Interviewer: What surface does this binder cover?

Designer: Its two helices lie across competence protein ComFB from a Spirochaetota bacterium, covering a partly hydrophobic helical face, neighbouring strands and loops rich in aromatic residues. Every structure and outcome here is computed, not measured.

Interviewer: The target is: MLEIKNIVEDIVIKQIEELEDARTEEITENQKKEIAAYVLNRIKPMYITSNKGFTNAIAKFQNDPQFMADVMMKISDALKIVKKSTPKENPSIKFEREKLYYVFPKIYGRVLSSKTLQPITKATVYLYINDILVESTFQLWKNPTEILPIDNGFFSFAPKPILATPPYEKRTFIIKINIQREDNVSDKIIFYDLSPSTLNNIKTDFHENVLQLEDIYVPF

The starting 66-residue minibinder is: SPEDYEAVYLILDRNMKRFLAQTEAEAARNGISAAETKRRKDRVMGIFMKALLELQIEYDELYLLN

Structure prediction before any mutation:
């Protein structure tokens, strides 16, 4: 008996399962099926026999960053259609369209050991801006954050905007990345200039919205 | 819901980190120069950050801006 298999199906299902694990509310089995169907009907299928092409084709798609990003965005679209929202889980924090804010970039960095020249496998990383442990725009995007072995030394932050007040001047902020592992501590300090802007003027150019730090070496 | 957006954001961020690590490993295995490795990593970040920023614009419009 010849079997054919849509390898894209396995990739999509795995991403839905990772999404479910990241959430506190469960996604029902029927919802998962509806999300999967929505996504699979909107991407090009790849049917392969079990003999030759399966391993190579899966690796090709799983190693394609554009494909994987597109799958997640289609899952996001599906969630809007498949799930009912409950009104009782609204975030309490609101921003005003007409006001000006100091809008921080997403901050990305990597921690390596200067002893081993390898990524650190476990650490807690704190983000301070002007000596304040800042809140994140997203509740699930924690500060402090943990670096685990699967992270390969990478960390990220999404700091919340700060309300600007008159005279709306350009300000220099002191960004401190505090890296802790057991009893060891290391700090990286960055000066970052921001002018106030509105939140609805966010640009999609990654160079203007991301602060990509050079690798940070710690002596532990 | 806000939680759905945040979960998608976290998975995109996690996937970006996985691809960055993969890029480093491939570069080491294949003897790719540091300059070319950085270019490849920048391409990965560009792909995922475009998605993350689009998602943030939607999230802000629905839940944060009133």
């Amino acid at each position: 008996m010849l079997e054919i298999k849509n390898i894209v199906e396995d990739i999509v299902i795995k991403q839905i399962e990772e999404l479910e694990d990241a959430r506190t509310e469960e996604i029902t089995e029927n919802q998962k099926k509806e999300i999967a169907a929505y996504v699979l009907n909107r991407i090009k299928p790849m049917y392969i026999t079990s003999n030759k092409g399966f391993t190579n084709a899966i690796a090709k798609f799983q190693n394609d960053p554009q494909f994987m990003a597109d799958v997640m965005m289609k899952i996001s679209d599906a969630l809007k259609i498949v799930k009912k929202s409950t009104p009782k889980e609204n975030p309490s924090i609101k921003f005003e369209r007409e006001k000006l804010y100091y809008v921080f970039p997403k901050i990305y960095g990597r921690v390596l050991s200067s002893k081993t020249l390898q990524p650190i496998t476990k650490a807690t990383v704190y983000l301070y801006i002007n000596d304040i442990l800042v809140e994140s725009t997203f509740q699930l995007w924690k500060n402090p954050t943990e670096i685990l072995p699967i992270d390969n030394g990478f960390f990220s932050f999404a700091p919340k905007p700060i309300l600007a007040t008159p005279p709306y001047e350009k300000r220099t902020f002191i960004i401190k990345i505090n890296i802790q592992r057991e009893d060891n501590v290391s700090d990286k300090i960055i000066f970052y200039d921001l002018s106030p802007s509105t939140l609805n003027n966010i640009k999609t150019d990654f160079h203007e919205n991301v602060l990509q730090l050079e690798d940070i070496y710690v002596p532990f | 819901s806000p939680e759905d957006y945040e979960a998608v954001y976290l998975i995109l961020d996690r996937n970006m980190k996985r691809f960055l690590a993969q890029t480093e490993a491939e570069a080491a295995r294949n003897g790719i120069s540091a300059a070319e490795t950085k270019r490849r990593k920048d391409r990965v970040m560009g792909i995922f950050m475009k998605a993350l920023l689009e998602l943030q614009i939607e999230y802000d419009e629905l839940y944060l801006l009133n």

How does binding shift, if at all, with P2A/L53K?

Designer: It is predicted to shift upward, and this mutant becomes the parent. Binder position 2 lets go of target P91, while position 53, in the second helix, trades target T204 and N209 for I202. These contacts don't clearly explain the gain.

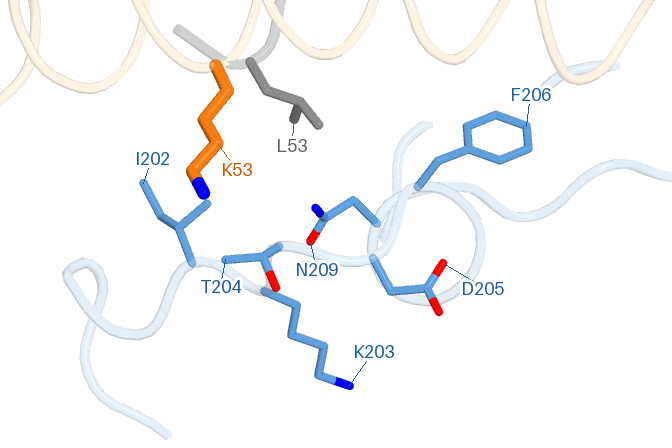
L53K near target I202, T204 and N209, with the old side chain gray, the new one orange and target residues blue. Throughout, dashed lines are the polar contacts of just the one model drawn; the description keeps to bonds found in a majority of the models.

Interviewer: In which direction does A7Y/E61P move affinity?

Designer: Downward; it is predicted to drop sharply. The tyrosine reaches target A22 and L140, position 61 loses its salt bridge to target R97, and the binder shifts position. Crowding by the ring or a proline disturbing the second helix could be responsible.

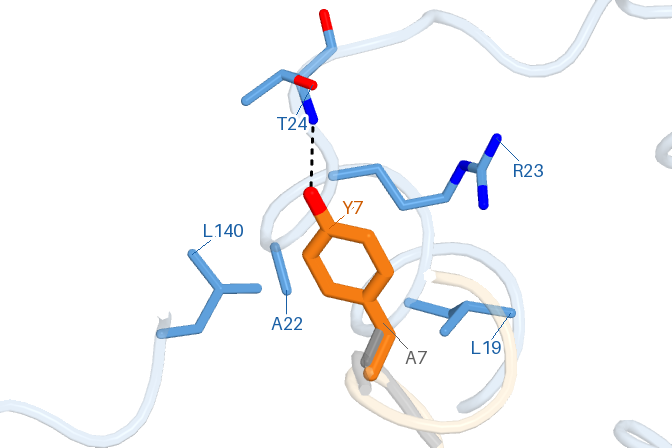
A7Y among target L19, A22, R23, T24 and L140.

Interviewer: Would L64V hurt binding?

Designer: No, no real effect is expected. Either hydrophobic side chain rests against target F95 at the end of the second helix. The parent keeps leucine.

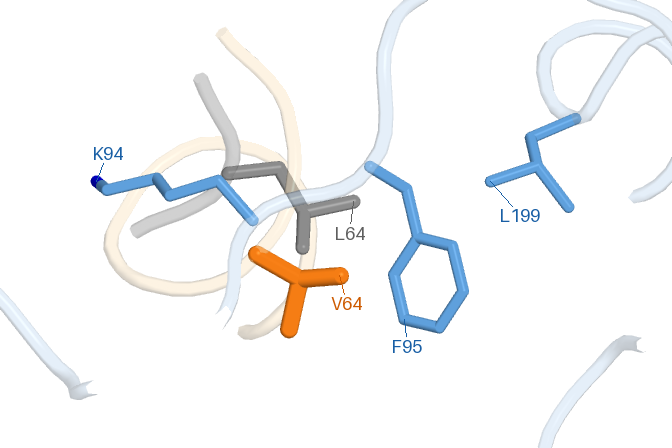
L64V beside target K94, F95 and L199.

Interviewer: Is the interaction reinforced by N15Y?

Designer: Yes, it is predicted to be reinforced, and the mutation is carried forward. In the first helix, asparagine hydrogen-bonds to target Q15. Tyrosine lies against target Q15, E18, M68 and M72 and hydrogen-bonds to E18. Its ring plausibly suits the methionines while its hydroxyl serves the polar edge.

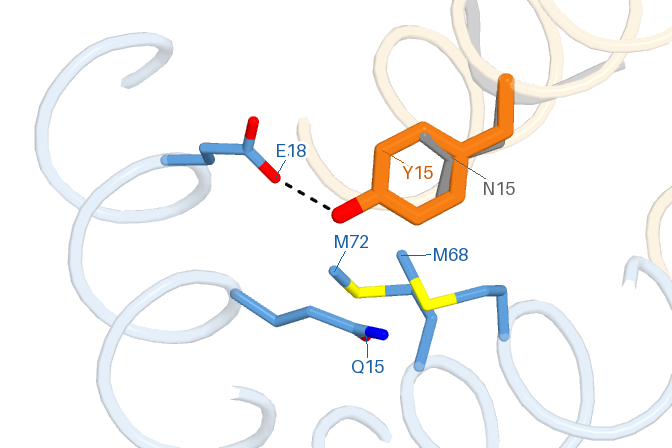
N15Y with target Q15, E18, M68 and M72.

Interviewer: Does L20F make the binder stick better?

Designer: No, predicted binding stays roughly level, so leucine remains. Both residues meet target F154, and the larger ring finds no additional partner.

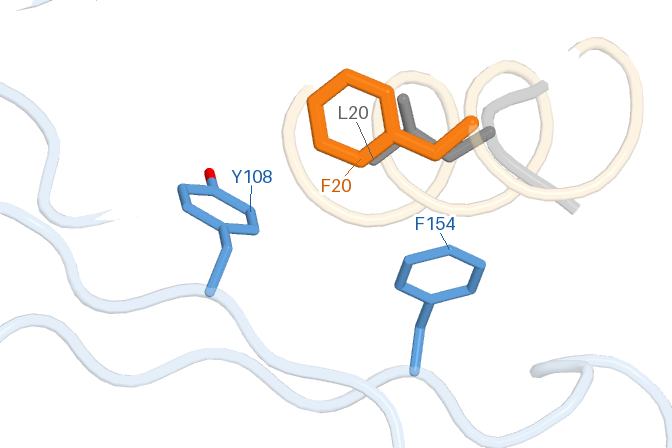
L20F near target Y108 and F154.

Interviewer: How does binding shift with Y15I/R18N?

Designer: Downward, by prediction. Isoleucine keeps the target methionines but loses Q15 and E18, while binder position 18 gives up its salt bridge to target E18. Abandoning that glutamate may be the cost, though neither mutation is isolated.

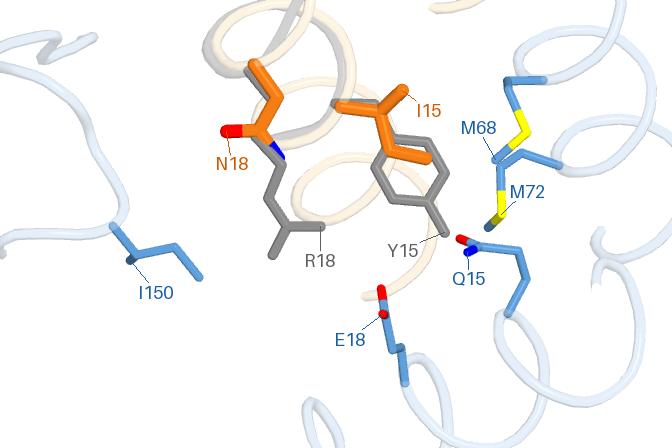
Y15I/R18N with target Q15, E18, M68, M72 and I150.

Interviewer: Predict which way A7V/K17N moves affinity.

Designer: Neither way; modelled affinity is about unchanged, and the parent stays. Valine adds contact with target L19 and A22, while asparagine loses target F155 and the hydrogen bond to S156. The effects may cancel, or both may be small.

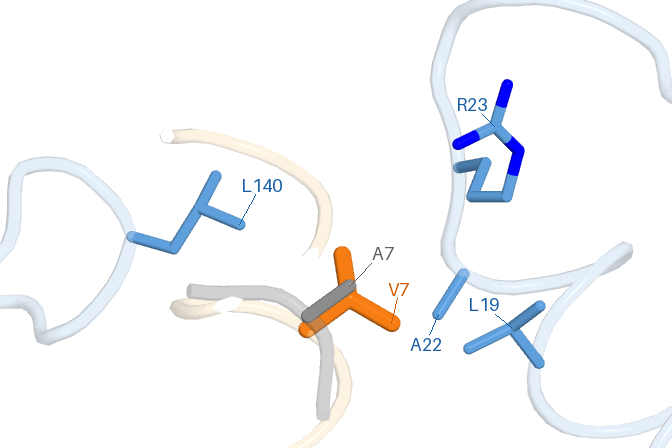
A7V among target L19, A22, R23 and L140.

Interviewer: Would L12A/F19V hurt how the binder sticks?

Designer: Yes, it's predicted to hurt badly. Binder F19 spans target Q62 through P65 and reaches M68, whereas valine only grazes Q62 and N63. Alanine at 12 loses target A69. Shrinking both probably leaves this helical face poorly covered.

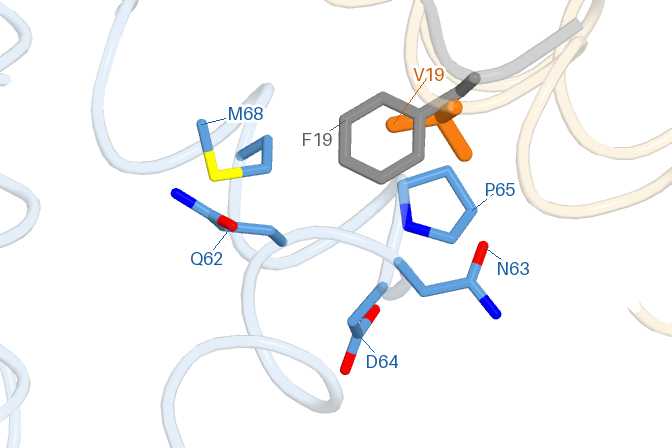
F19V facing target Q62 through P65 and M68.

Interviewer: Is the interaction likely to be reinforced by D13E/E61I?

Designer: No, it is expected to be severely undermined. Binder D13 hydrogen-bonds to target Y108 and S156, but the longer glutamate keeps only the S156 bond. Isoleucine cannot form the salt bridge to target R97, and binder L64 loses its backbone bond to target F95. Either mutation could dominate.

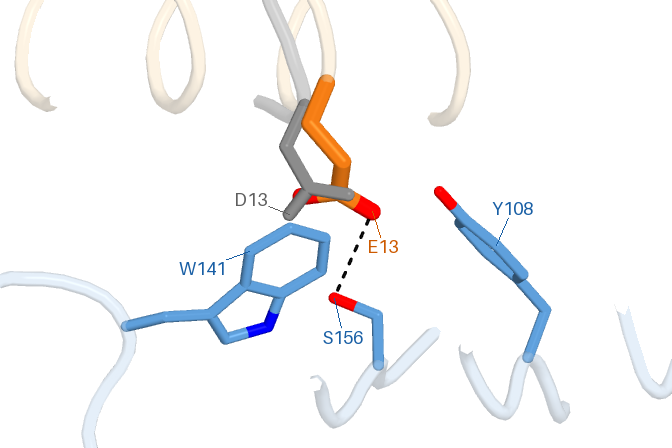
D13E with target Y108, W141 and S156.

Interviewer: Does Y9M/D60Y make it stick better?

Designer: Yes, it improves predicted binding and becomes the parent. Binder D60 has no lasting partner, whereas tyrosine reaches target F95, T137, L199 and I202. Methionine at 9 keeps target F138 but loses K106 and W141. Covering the largely hydrophobic patch near binder position 60 is a plausible reason, although the mutations come together.

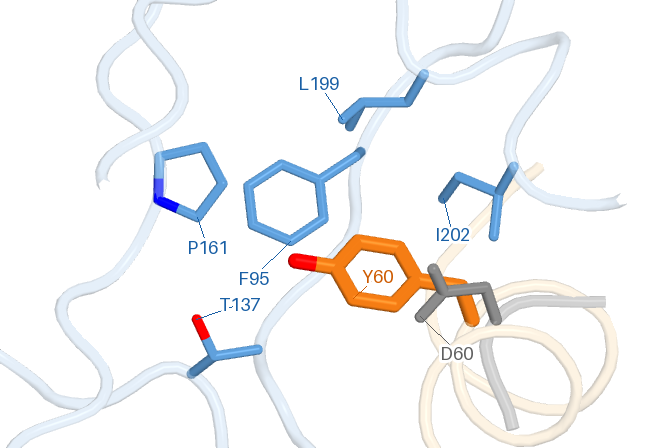
D60Y among target F95, T137, L199 and I202.

Interviewer: What shift, if any, comes with M9Q/E61K?

Designer: Predicted binding shifts downward. Glutamine still meets target F138, but lysine reverses the charge that pairs with target R97, and binder Y60 loses target I202. Every replacement of binder E61 so far accompanies a decline, which suggests its salt bridge matters, though it never changes alone.

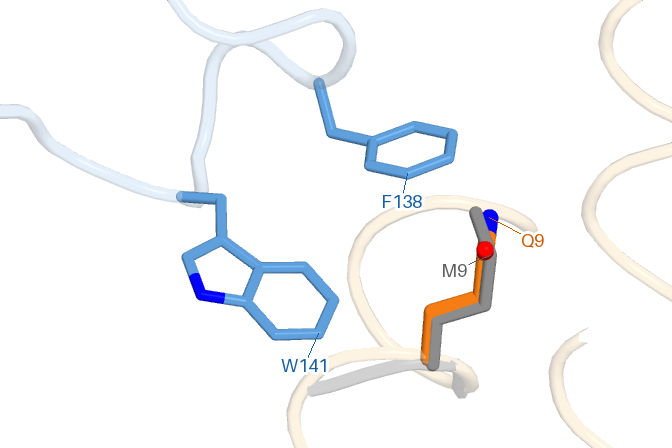
M9Q beside target F138 and W141.

Interviewer: Would K53L/L65F hurt binding?

Designer: No, no real effect is predicted, so neither mutation is kept. Position 53 trades target F206 for N209, and phenylalanine in the binder's tail retains target F95, R97 and L199 while adding E96. Lysine at 53 therefore may not be essential.

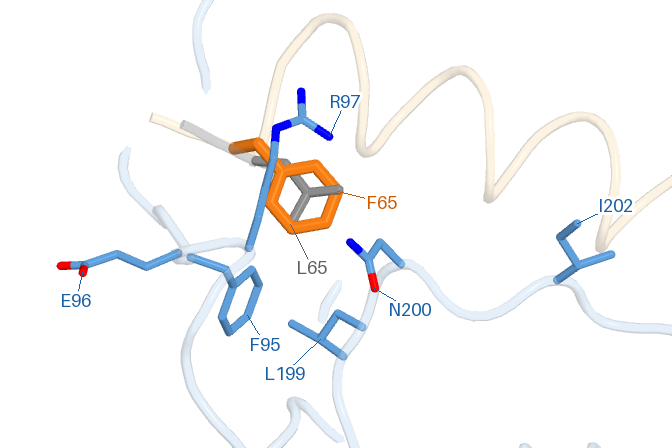
L65F with target F95, E96, R97 and L199.

Interviewer: Which direction does affinity take with F48M?

Designer: Downward; it is expected to drop. From the second helix, phenylalanine covers target P65 and A69, while methionine reaches only P65. Binder Y15 also loses its hydrogen bond to target E18. A broad, rigid ring seems to fit here better than a flexible chain, and the parent keeps it.

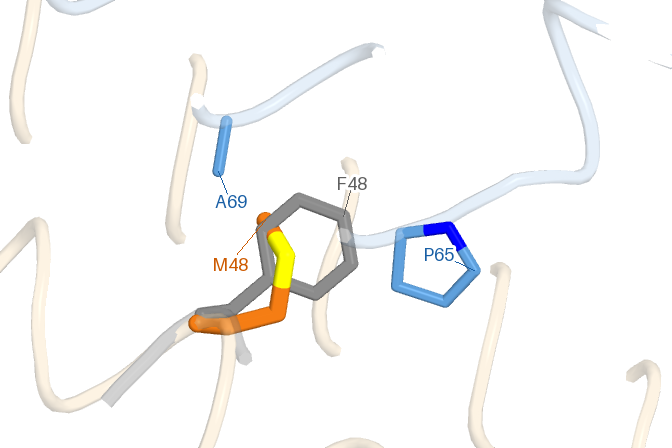
F48M facing target P65 and A69.

Interviewer: Does D4Y/L55M reinforce the interaction?

Designer: No, it is predicted to undermine it. Tyrosine exchanges the salt bridge with target R23 for hydrogen bonds to R23 and K83, while methionine keeps target M73 and adds S76. The extra contact may not repay the loss of negative charge beside those basic residues.

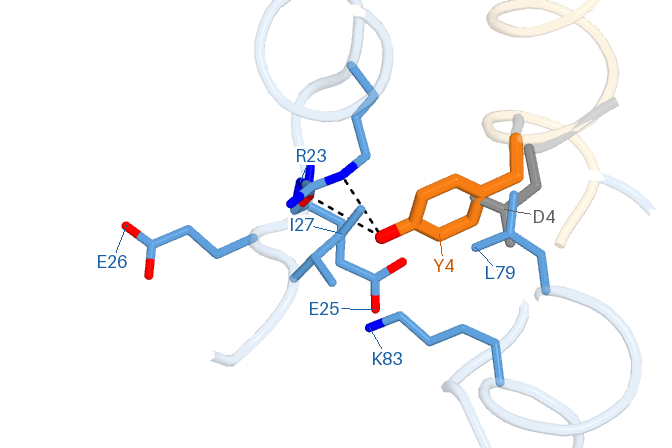
D4Y near target R23, I27, L79 and K83.

Interviewer: Does E54A help it stick?

Designer: No, computed binding stays about where it is, and glutamate remains. Alanine loses contact with target M73, which binder A51 and L55 also cover, perhaps making that contact dispensable.

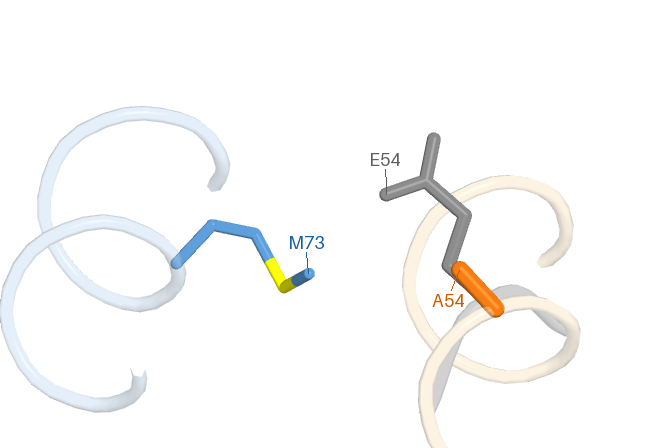
E54A beside target M73.

Interviewer: How does binding shift with E6D/I11L?

Designer: It isn't predicted to shift, so the parent stands. Aspartate preserves the hydrogen bonds to the backbone of target Q139 and L140. Leucine keeps target E18, L19 and M72, losing only A22.

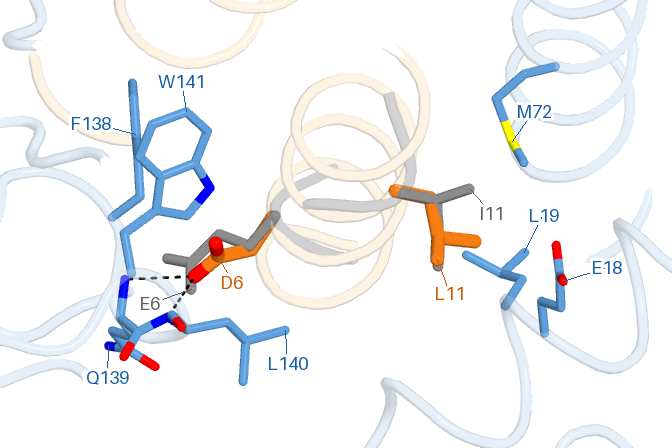
E6D/I11L with target E18, L19, M72, Q139 and L140.

Interviewer: Which design is best overall?

Designer: The one carrying P2A/Y9M/N15Y/L53K/D60Y, predicted to bind far better than the start, with a confidently modelled interface.

Its sequence is: SAEDYEAVMLILDRYMKRFLAQTEAEAARNGISAAETKRRKDRVMGIFMKALKELQIEYYELYLLN

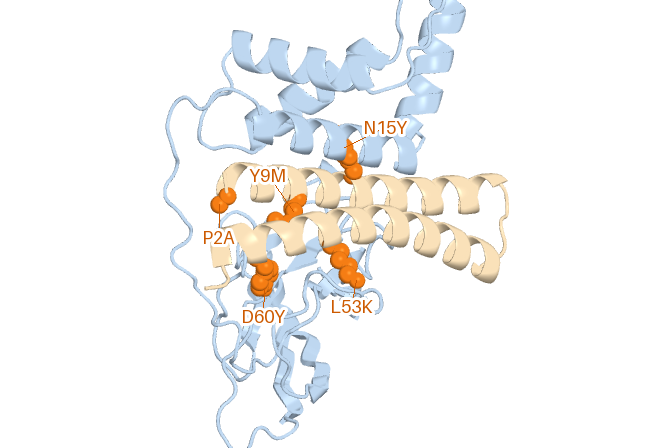
The final complex, with the target pale blue, the binder pale orange and side chains that differ from the start as orange spheres.

Interviewer: What does this target want from a binder?

Designer: The predictions favor aromatic side chains against its helical face. The clearest cases are binder Y15, joining target E18 to the M68 and M72 patch, and binder F48, over target P65 and A69. Paired mutations also support bulky hydrophobic residues at binder positions 12 and 19, and tyrosine at 60 against target F95 and L199.

Around these, the predictions appear to favor matched polar partners: binder D13 for target Y108 and S156, and acids at binder positions 4 and 61 for target R23 and R97. Binder positions 6, 11, 20, 54 and 64 tolerate the changes discussed. The things to avoid are shrinking the hydrophobic anchors, removing acids that face arginines and, possibly, a large ring at binder position 7 or proline within the second helix.